# Reading an antibody interface on a bacterial sulfur carrier

The surface this antibody Fv covers is a patch of strands and loops, with one helix contributing, on the bacterial molybdopterin synthase sulfur carrier subunit. It mixes hydrophobic side chains with polar and charged ones. All structures and outcomes here are computed predictions, not measurements.

Target: MKVNVLAFGIAKEIVGGSTVEVELTSDATVGELRAELEEQYPRLAQLASFMIAVNNEYAVADNALQQRDEIAIIPPVSGG

Starting design: VH: EVKLHQSGAELVNPGASVKISCKAPGYNISNFLLEWVKQRPGHGLEWIGEIFALYGYINYNEKFKDKATFTADTSSNTAYMQLSSLTSDDSAVYYCAKGGSGYWGQGTTVTVSS VL: DIELTQSPSSMYASLGERVTITCKASQDINGYLNWFQQKPGKSPKTLIYHLDNLVDGVPSRFSGSGSGQDYSLIISSLEFEDMGIYYCLQRFSDQKTFGGGTKLELK

A model of the two together, with the target as the first chain:
Amino acid sequence: MKVNVLAFGIAKEIVGGSTVEVELTSDATVGELRAELEEQYPRLAQLASFMIAVNNEYAVADNALQQRDEIAIIPPVSGG
Amino acid sequence: EVKLHQSGAELVNPGASVKISCKAPGYNISNFLLEWVKQRPGHGLEWIGEIFALYGYINYNEKFKDKATFTADTSSNTAYMQLSSLTSDDSAVYYCAKGGSGYWGQGTTVTVSS
Amino acid sequence: DIELTQSPSSMYASLGERVTITCKASQDINGYLNWFQQKPGKSPKTLIYHLDNLVDGVPSRFSGSGSGQDYSLIISSLEFEDMGIYYCLQRFSDQKTFGGGTKLELK
């Protein structure tokens, strides 16, 4: 399964664009997407925290992803 | 059925500030991306910016970053937009909206007396 | 900023007519586009989010399509209550922008 992930703020500079395509297993979760992003982009792992929003809402690690979901990297608060 | 509820109309003097509130009955205001939109007569819709309060994420349209300030109060489940240094160009209807598939508030009319 | 150009800016159409409103982006926005309807004196209402997802309660005569830079809102058979102004919004950029609107009037 390939998903497109929107990147906002500093995340846009880290991934090198407004979106990044990530290949996942067909039943991947938010937590698995986060792990893949951190592996591919070590600078994301170095942030104090970043979050994955699914369809513009809070999402927990166990939430399943679908290819049509709107997925975004929400960068951490400046100074936090 | 769930709708965003905004504070009432404001008539203000030039140079003053105004603070518009937005409530989301049935939702935690911090758990979704909340957007603020301006509509002047004859000018369509203009995106002011957005807040995702759970993460402390705030992103302003560059045009409005010296005009608008977003905050949220989790204890009252209320989001706010403050507009500063008001001029006649700030006279408009202002909306809050839940991002994505979201609902819109009823709008808050701000009139800056000239 | 990504500019959205809506066409037409205004139009008249008859009941039962198929209506197409277009939204052209200044760059590829990969389907990150929403459509809104605003009736006179009312706040906007989301019709379609993320290209072609119909919001619950929106009539099935509304649909969205497109790719790349070119997007359309389609009303398959115009109803009296469909009068109003239609806006597109791109959500591809963190600097979101609305189209200029399309005013739809009954003939």

Binder residues are marked HC (heavy chain) or LC (light chain), and unmarked residues are the target's. Numbering runs sequentially along each chain. Each variant is built on, and compared with, the best design so far.

## 1. What do HC Y57Q and HC K98L do?

Prediction: The pair is expected to reduce affinity sharply. In the starting design, HC Y57 in CDR-H2 rests against target I74, and HC K98 in CDR-H3 forms a salt bridge with target E57. The swaps remove a ring and a charge. No reliable binding arrangement emerges, and either could be responsible.

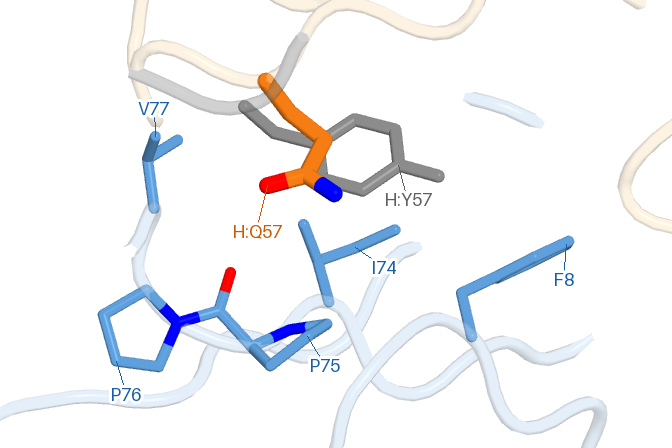
HC Y57Q near target F8 and I74, with the old side chain gray, the new one orange and target residues blue. Only one of the repeated predictions is pictured each time, with dashes for its possible hydrogen bonds; the text follows the consensus of the predictions, so the two can differ.

## 2. How do HC K98F and LC R91Y fare?

Prediction: The variant comes out far behind, with its placement uncertain. LC R91 in CDR-L3 originally hydrogen-bonds to target N56 and pairs with E70. Neither new aromatic side chain can form a salt bridge, though their bulk might also matter.

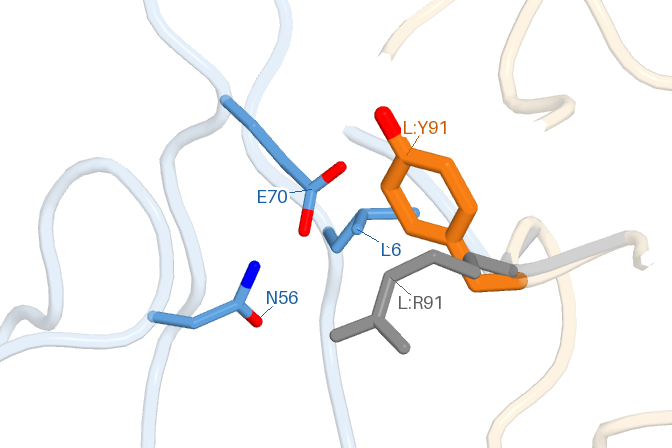
LC R91Y, overlaid on the earlier pose, near target N56 and E70.

## 3. What about LC Y32D with LC R91E?

Prediction: The modelled interaction gets much weaker, and no dependable pose remains. LC Y32 in CDR-L1 had lain against target L6, T19 and E70. Both swaps put acids near E70, so repulsion is plausible.

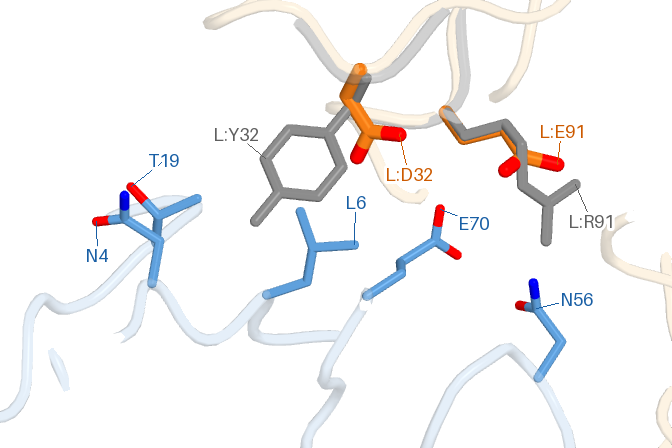
LC Y32D and LC R91E, overlaid on the earlier pose, near target L6, T19 and E70.

## 4. What does LC R91N do alone?

Prediction: It is expected to hurt badly. Asparagine is shorter than arginine and uncharged, so it may sit poorly by target N56 and E70. Without a trustworthy pose, the cause stays open.

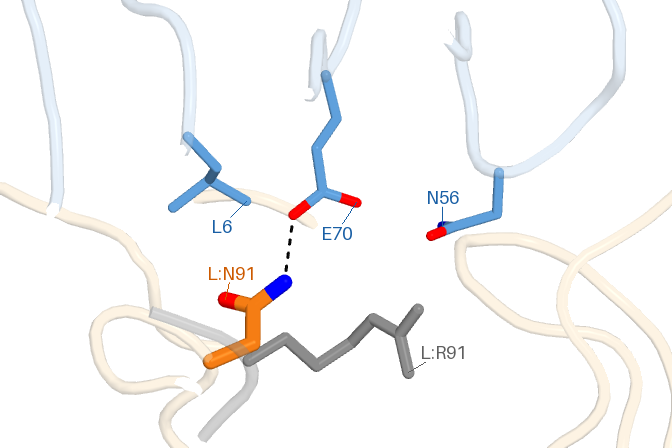
LC R91N near target L6, N56 and E70.

## 5. What follows from HC G100A and LC R91G?

Prediction: Affinity is expected to stay about level, and neither swap is kept. HC A100 in CDR-H3 grazes target N55 and N56, where glycine grazed N56. LC G91 gives up arginine's bonds and only brushes L6 and F8. The E70 salt bridge thus looks dispensable in this pairing, and the contacts do not explain why glycine fares better than asparagine.

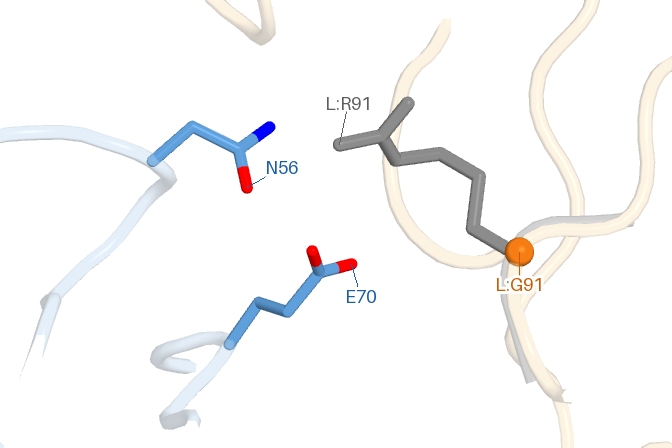
LC R91G near target N56 and E70.

## 6. How does HC Y57L compare?

Prediction: This swap is expected to enhance affinity and is carried forward. Leucine keeps tyrosine's contact with target I74 and adds F8, suggesting that a branched hydrocarbon fits this hydrophobic spot better. Nearby, HC Y55 gains contact with I52 and A53, including a hydrogen bond to the I52 backbone. HC N31 loses its backbone bond to Y58.

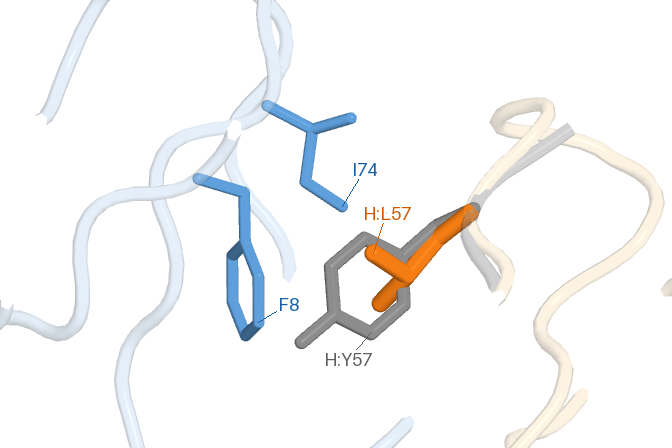
HC Y57L near target F8 and I74, with the old binder overlaid on the new pose.

## 7. What happens with HC G100I and LC D94T?

Prediction: The variant underperforms severely in silico and has no credible pose. LC D94 in CDR-L3 had touched target F8 and formed a salt bridge with the helix residue K12, which threonine cannot do. Isoleucine also adds bulk near N56 and E70. The two effects cannot be separated.

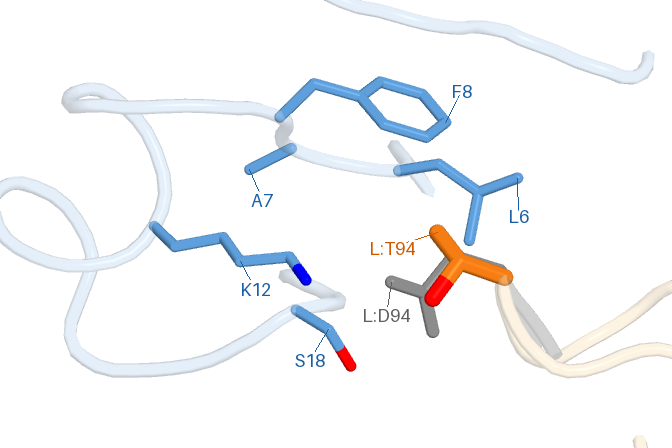
LC D94T, overlaid on the earlier pose, near target F8 and K12.

## 8. Where do HC N31T and LC L51D lead?

Prediction: The modelled interaction hardly changes, so both are set aside. HC T31 in CDR-H1 restores the backbone bond to target Y58. In CDR-L2, LC D51 only skims R68, which leucine pressed against, despite their opposite charges. LC H50 also loses E70, so gains and losses may cancel.

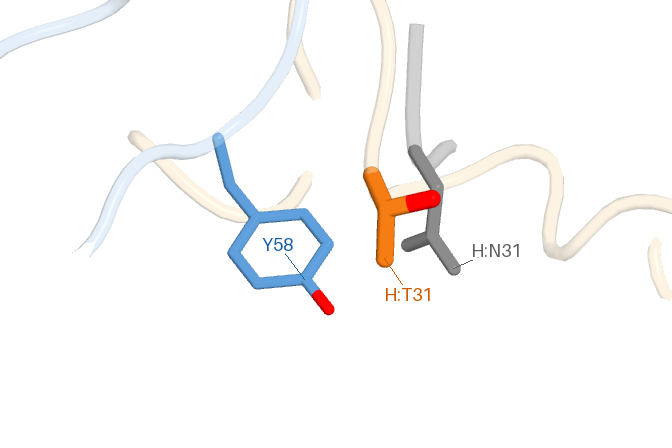
HC N31T beside target Y58.

## 9. What do HC F32T and HC Y55K bring?

Prediction: The variant draws roughly level and is not adopted. HC T32 in CDR-H1 meets target E57 more closely than phenylalanine did. HC K55 retains M51 and I74 but loses tyrosine's other contacts, including hydrogen bonds to the I52 and A59 backbones. That network appears replaceable.

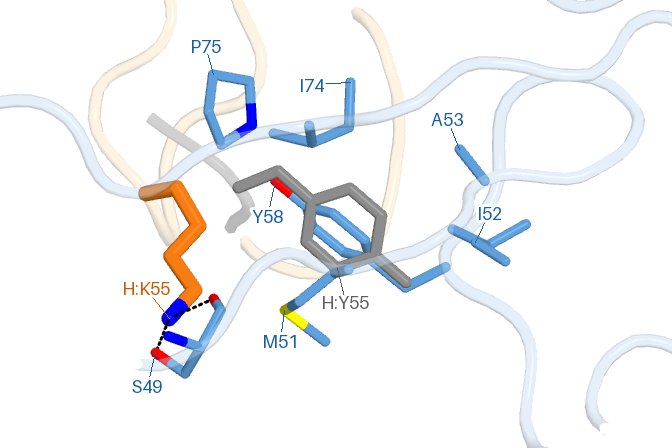
HC Y55K near target M51, I52, Y58 and I74.

## 10. How about HC F52W with HC Y55N?

Prediction: The pair comes out ahead and becomes the best design so far. In CDR-H2, HC W52 keeps target A53, N56 and E57 and extends to Y58 and I74. HC N55 trades tyrosine's broad contacts for a hydrogen bond to the P75 backbone, while HC L57 reaches V77. Shrinking one side chain may make room for enlarging the other, but neither earns the credit alone.

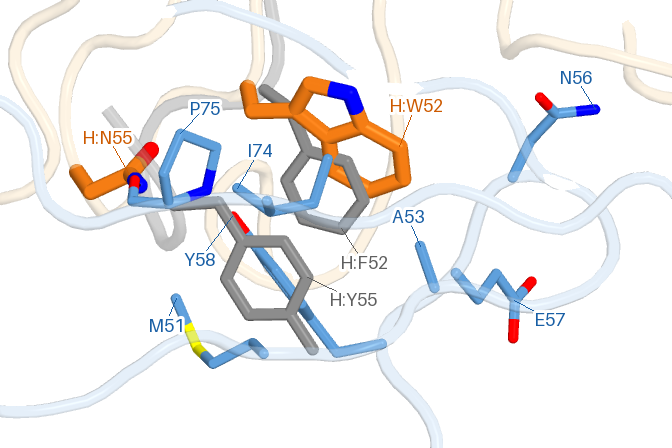
HC Y55N and HC F52W near target Y58, I74 and P75, with the old binder overlaid on the new pose.

## 11. What is the effect of LC K96H?

Prediction: It is expected to reduce affinity and is dropped. This CDR-L3 lysine only brushes target L6, and histidine makes no lasting target contact. So small a contact change does not explain the decline.

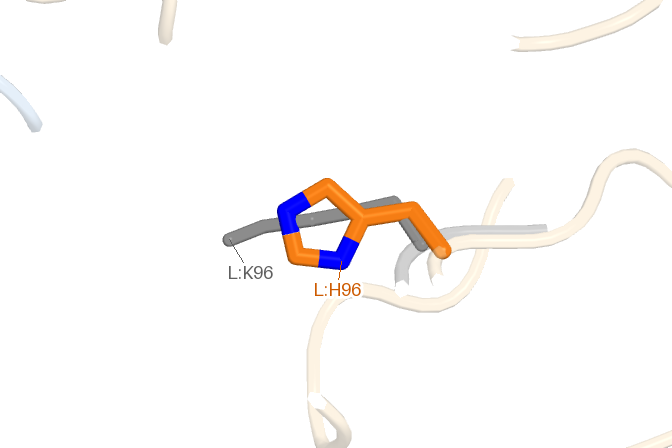
LC K96H, with the old binder overlaid on the new pose and no target residue close enough to draw.

## 12. What comes of HC N55L and LC L51Y?

Prediction: Together they fall far behind. HC L55 lies against target M51 and I74 but cannot make asparagine's hydrogen bond to P75, and HC L57 loses I74. LC Y51 gives up leucine's contact with R68. Losses on either chain could contribute.

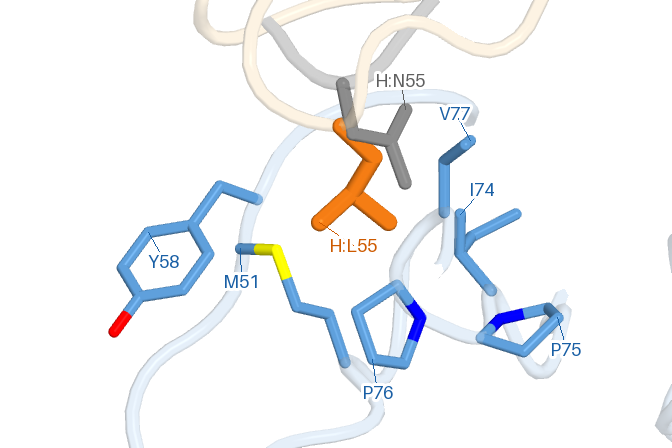
HC N55L near target M51, I74 and P75.

## 13. How do HC L33F and HC W52F perform?

Prediction: The modelled interaction gets stronger, and both are carried forward. HC F33 in CDR-H1 keeps leucine's backbone bond and packing with target N56 and adds I74. Back as phenylalanine, HC F52 holds Y58 and I74 and gains M51, while leaving A53, N56 and E57. Two medium-sized rings may share this surface better than leucine and tryptophan do.

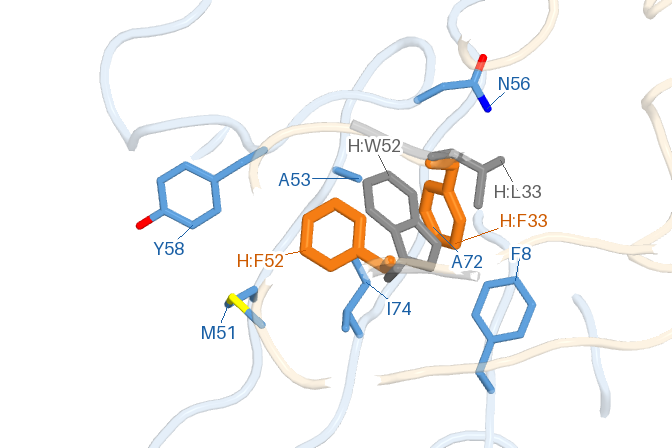
HC W52F and HC L33F near target M51, N56, Y58 and I74.

## 14. What about HC F33M and HC N55E?

Prediction: These swaps are expected to hurt considerably. HC M33 retains target N56 but loses I74. HC E55 loses the P75 hydrogen bond and sets a negative charge against M51, Y58 and I74, probably a poor match. A new salt bridge between LC D52 and R68 does not rescue the variant.

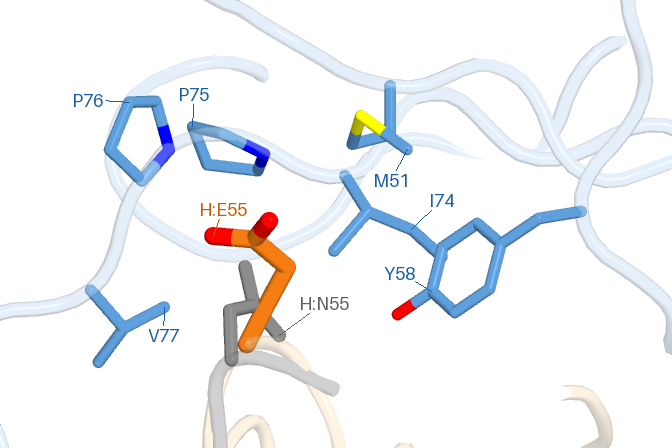
HC N55E near target M51, Y58, I74 and P75.

## 15. What do HC F52L and LC F92H do?

Prediction: A large drop in affinity is expected. HC L52 keeps target Y58 and I74 but no longer reaches M51. In CDR-L3, LC F92 had rested against N4, whereas the more polar histidine only grazes N4, L6 and T19. Thinner packing at either site may be the cause.

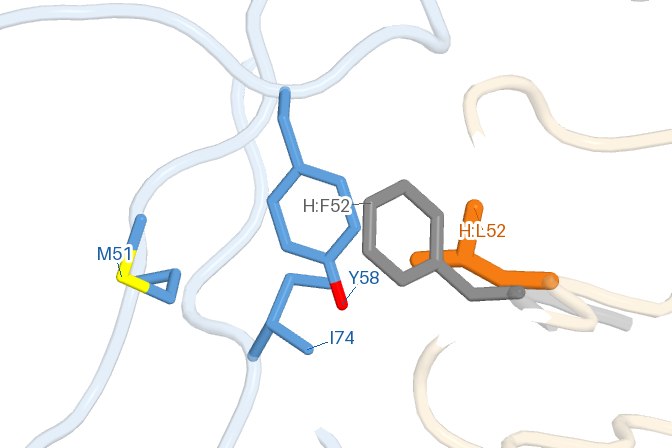
HC F52L near target M51, Y58 and I74.

## 16. How do HC G100V and LC H50Q compare?

Prediction: The variant performs about equally in silico and is not kept. Where glycine hardly met the target, HC V100 contacts N55 and E70, and its backbone hydrogen-bonds to N56. LC Q50 stays with R68 and gains a hydrogen bond to target N55, but loses histidine's hold on E70. This looks like an even exchange.

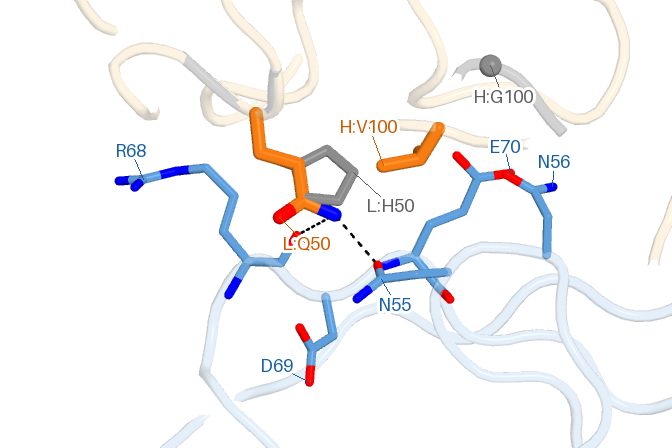
LC H50Q and HC G100V near target N55, N56, R68 and E70.

## 17. What happens with HC L54G and HC L57Y?

Prediction: The modelled interaction gets weaker, and neither swap is retained. Glycine removes the contact of HC L54, in CDR-H2, with target M51. HC Y57 loses I74 and only skims F8 and V77. This agrees with the earlier preference for leucine at HC 57, though the glycine may share the blame.

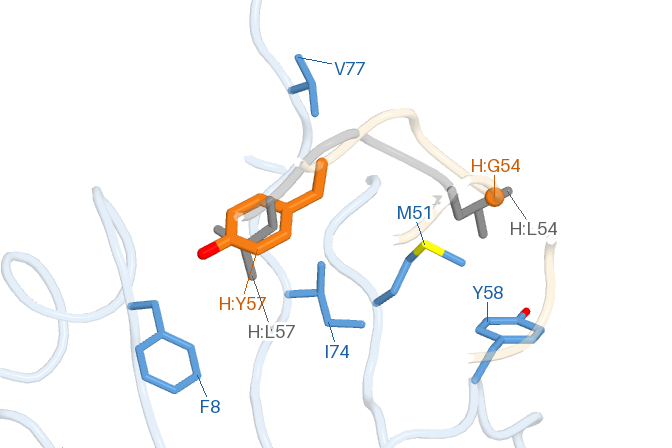
HC L57Y and HC L54G near target F8, M51, I74 and V77.

## What this target wants

The best design overall is variant 13, which carries HC L33F, HC Y55N and HC Y57L with an unchanged light chain. It is predicted to bind far better than the start, with a confidently modelled interface.

Final design: VH: EVKLHQSGAELVNPGASVKISCKAPGYNISNFFLEWVKQRPGHGLEWIGEIFALNGLINYNEKFKDKATFTADTSSNTAYMQLSSLTSDDSAVYYCAKGGSGYWGQGTTVTVSS VL: DIELTQSPSSMYASLGERVTITCKASQDINGYLNWFQQKPGKSPKTLIYHLDNLVDGVPSRFSGSGSGQDYSLIISSLEFEDMGIYYCLQRFSDQKTFGGGTKLELK

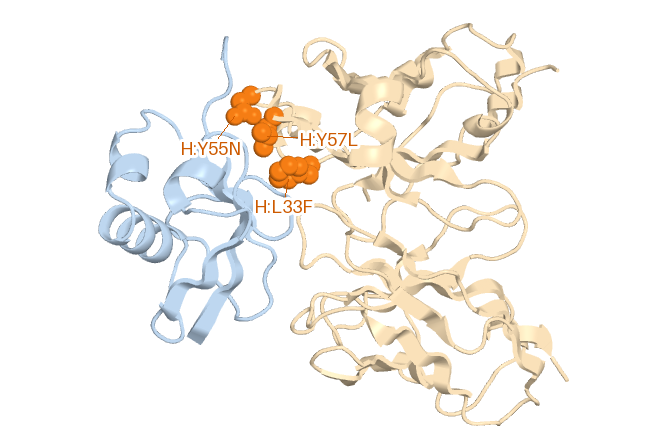
The final complex, with the target pale blue, the binder pale orange and side chains that differ from the start as orange spheres.

The predictions favor close hydrophobic coverage of target F8, M51, Y58, I74 and V77, using phenylalanine at HC 33 and HC 52 and leucine at HC 54 and HC 57. Only the gain from HC L57 is isolated by a single swap. At HC 55 they favor a small polar asparagine that bonds to the P75 backbone.

On the polar side, the favored design anchors the backbones of HC N31 and HC F33 to target Y58 and N56. It pairs HC K98 with E57, LC R91 with E70 and LC D94 with K12. LC Y32, LC H50 and LC L51 cover the R68 to E70 stretch, and LC F92 meets N4.

The predictions disfavor LC R91N and LC K96H individually. Paired swaps also caution against acids facing target E70, leucine or glutamate at HC 55, loss of the ring at HC 52, and removing the charge from HC K98 or LC D94.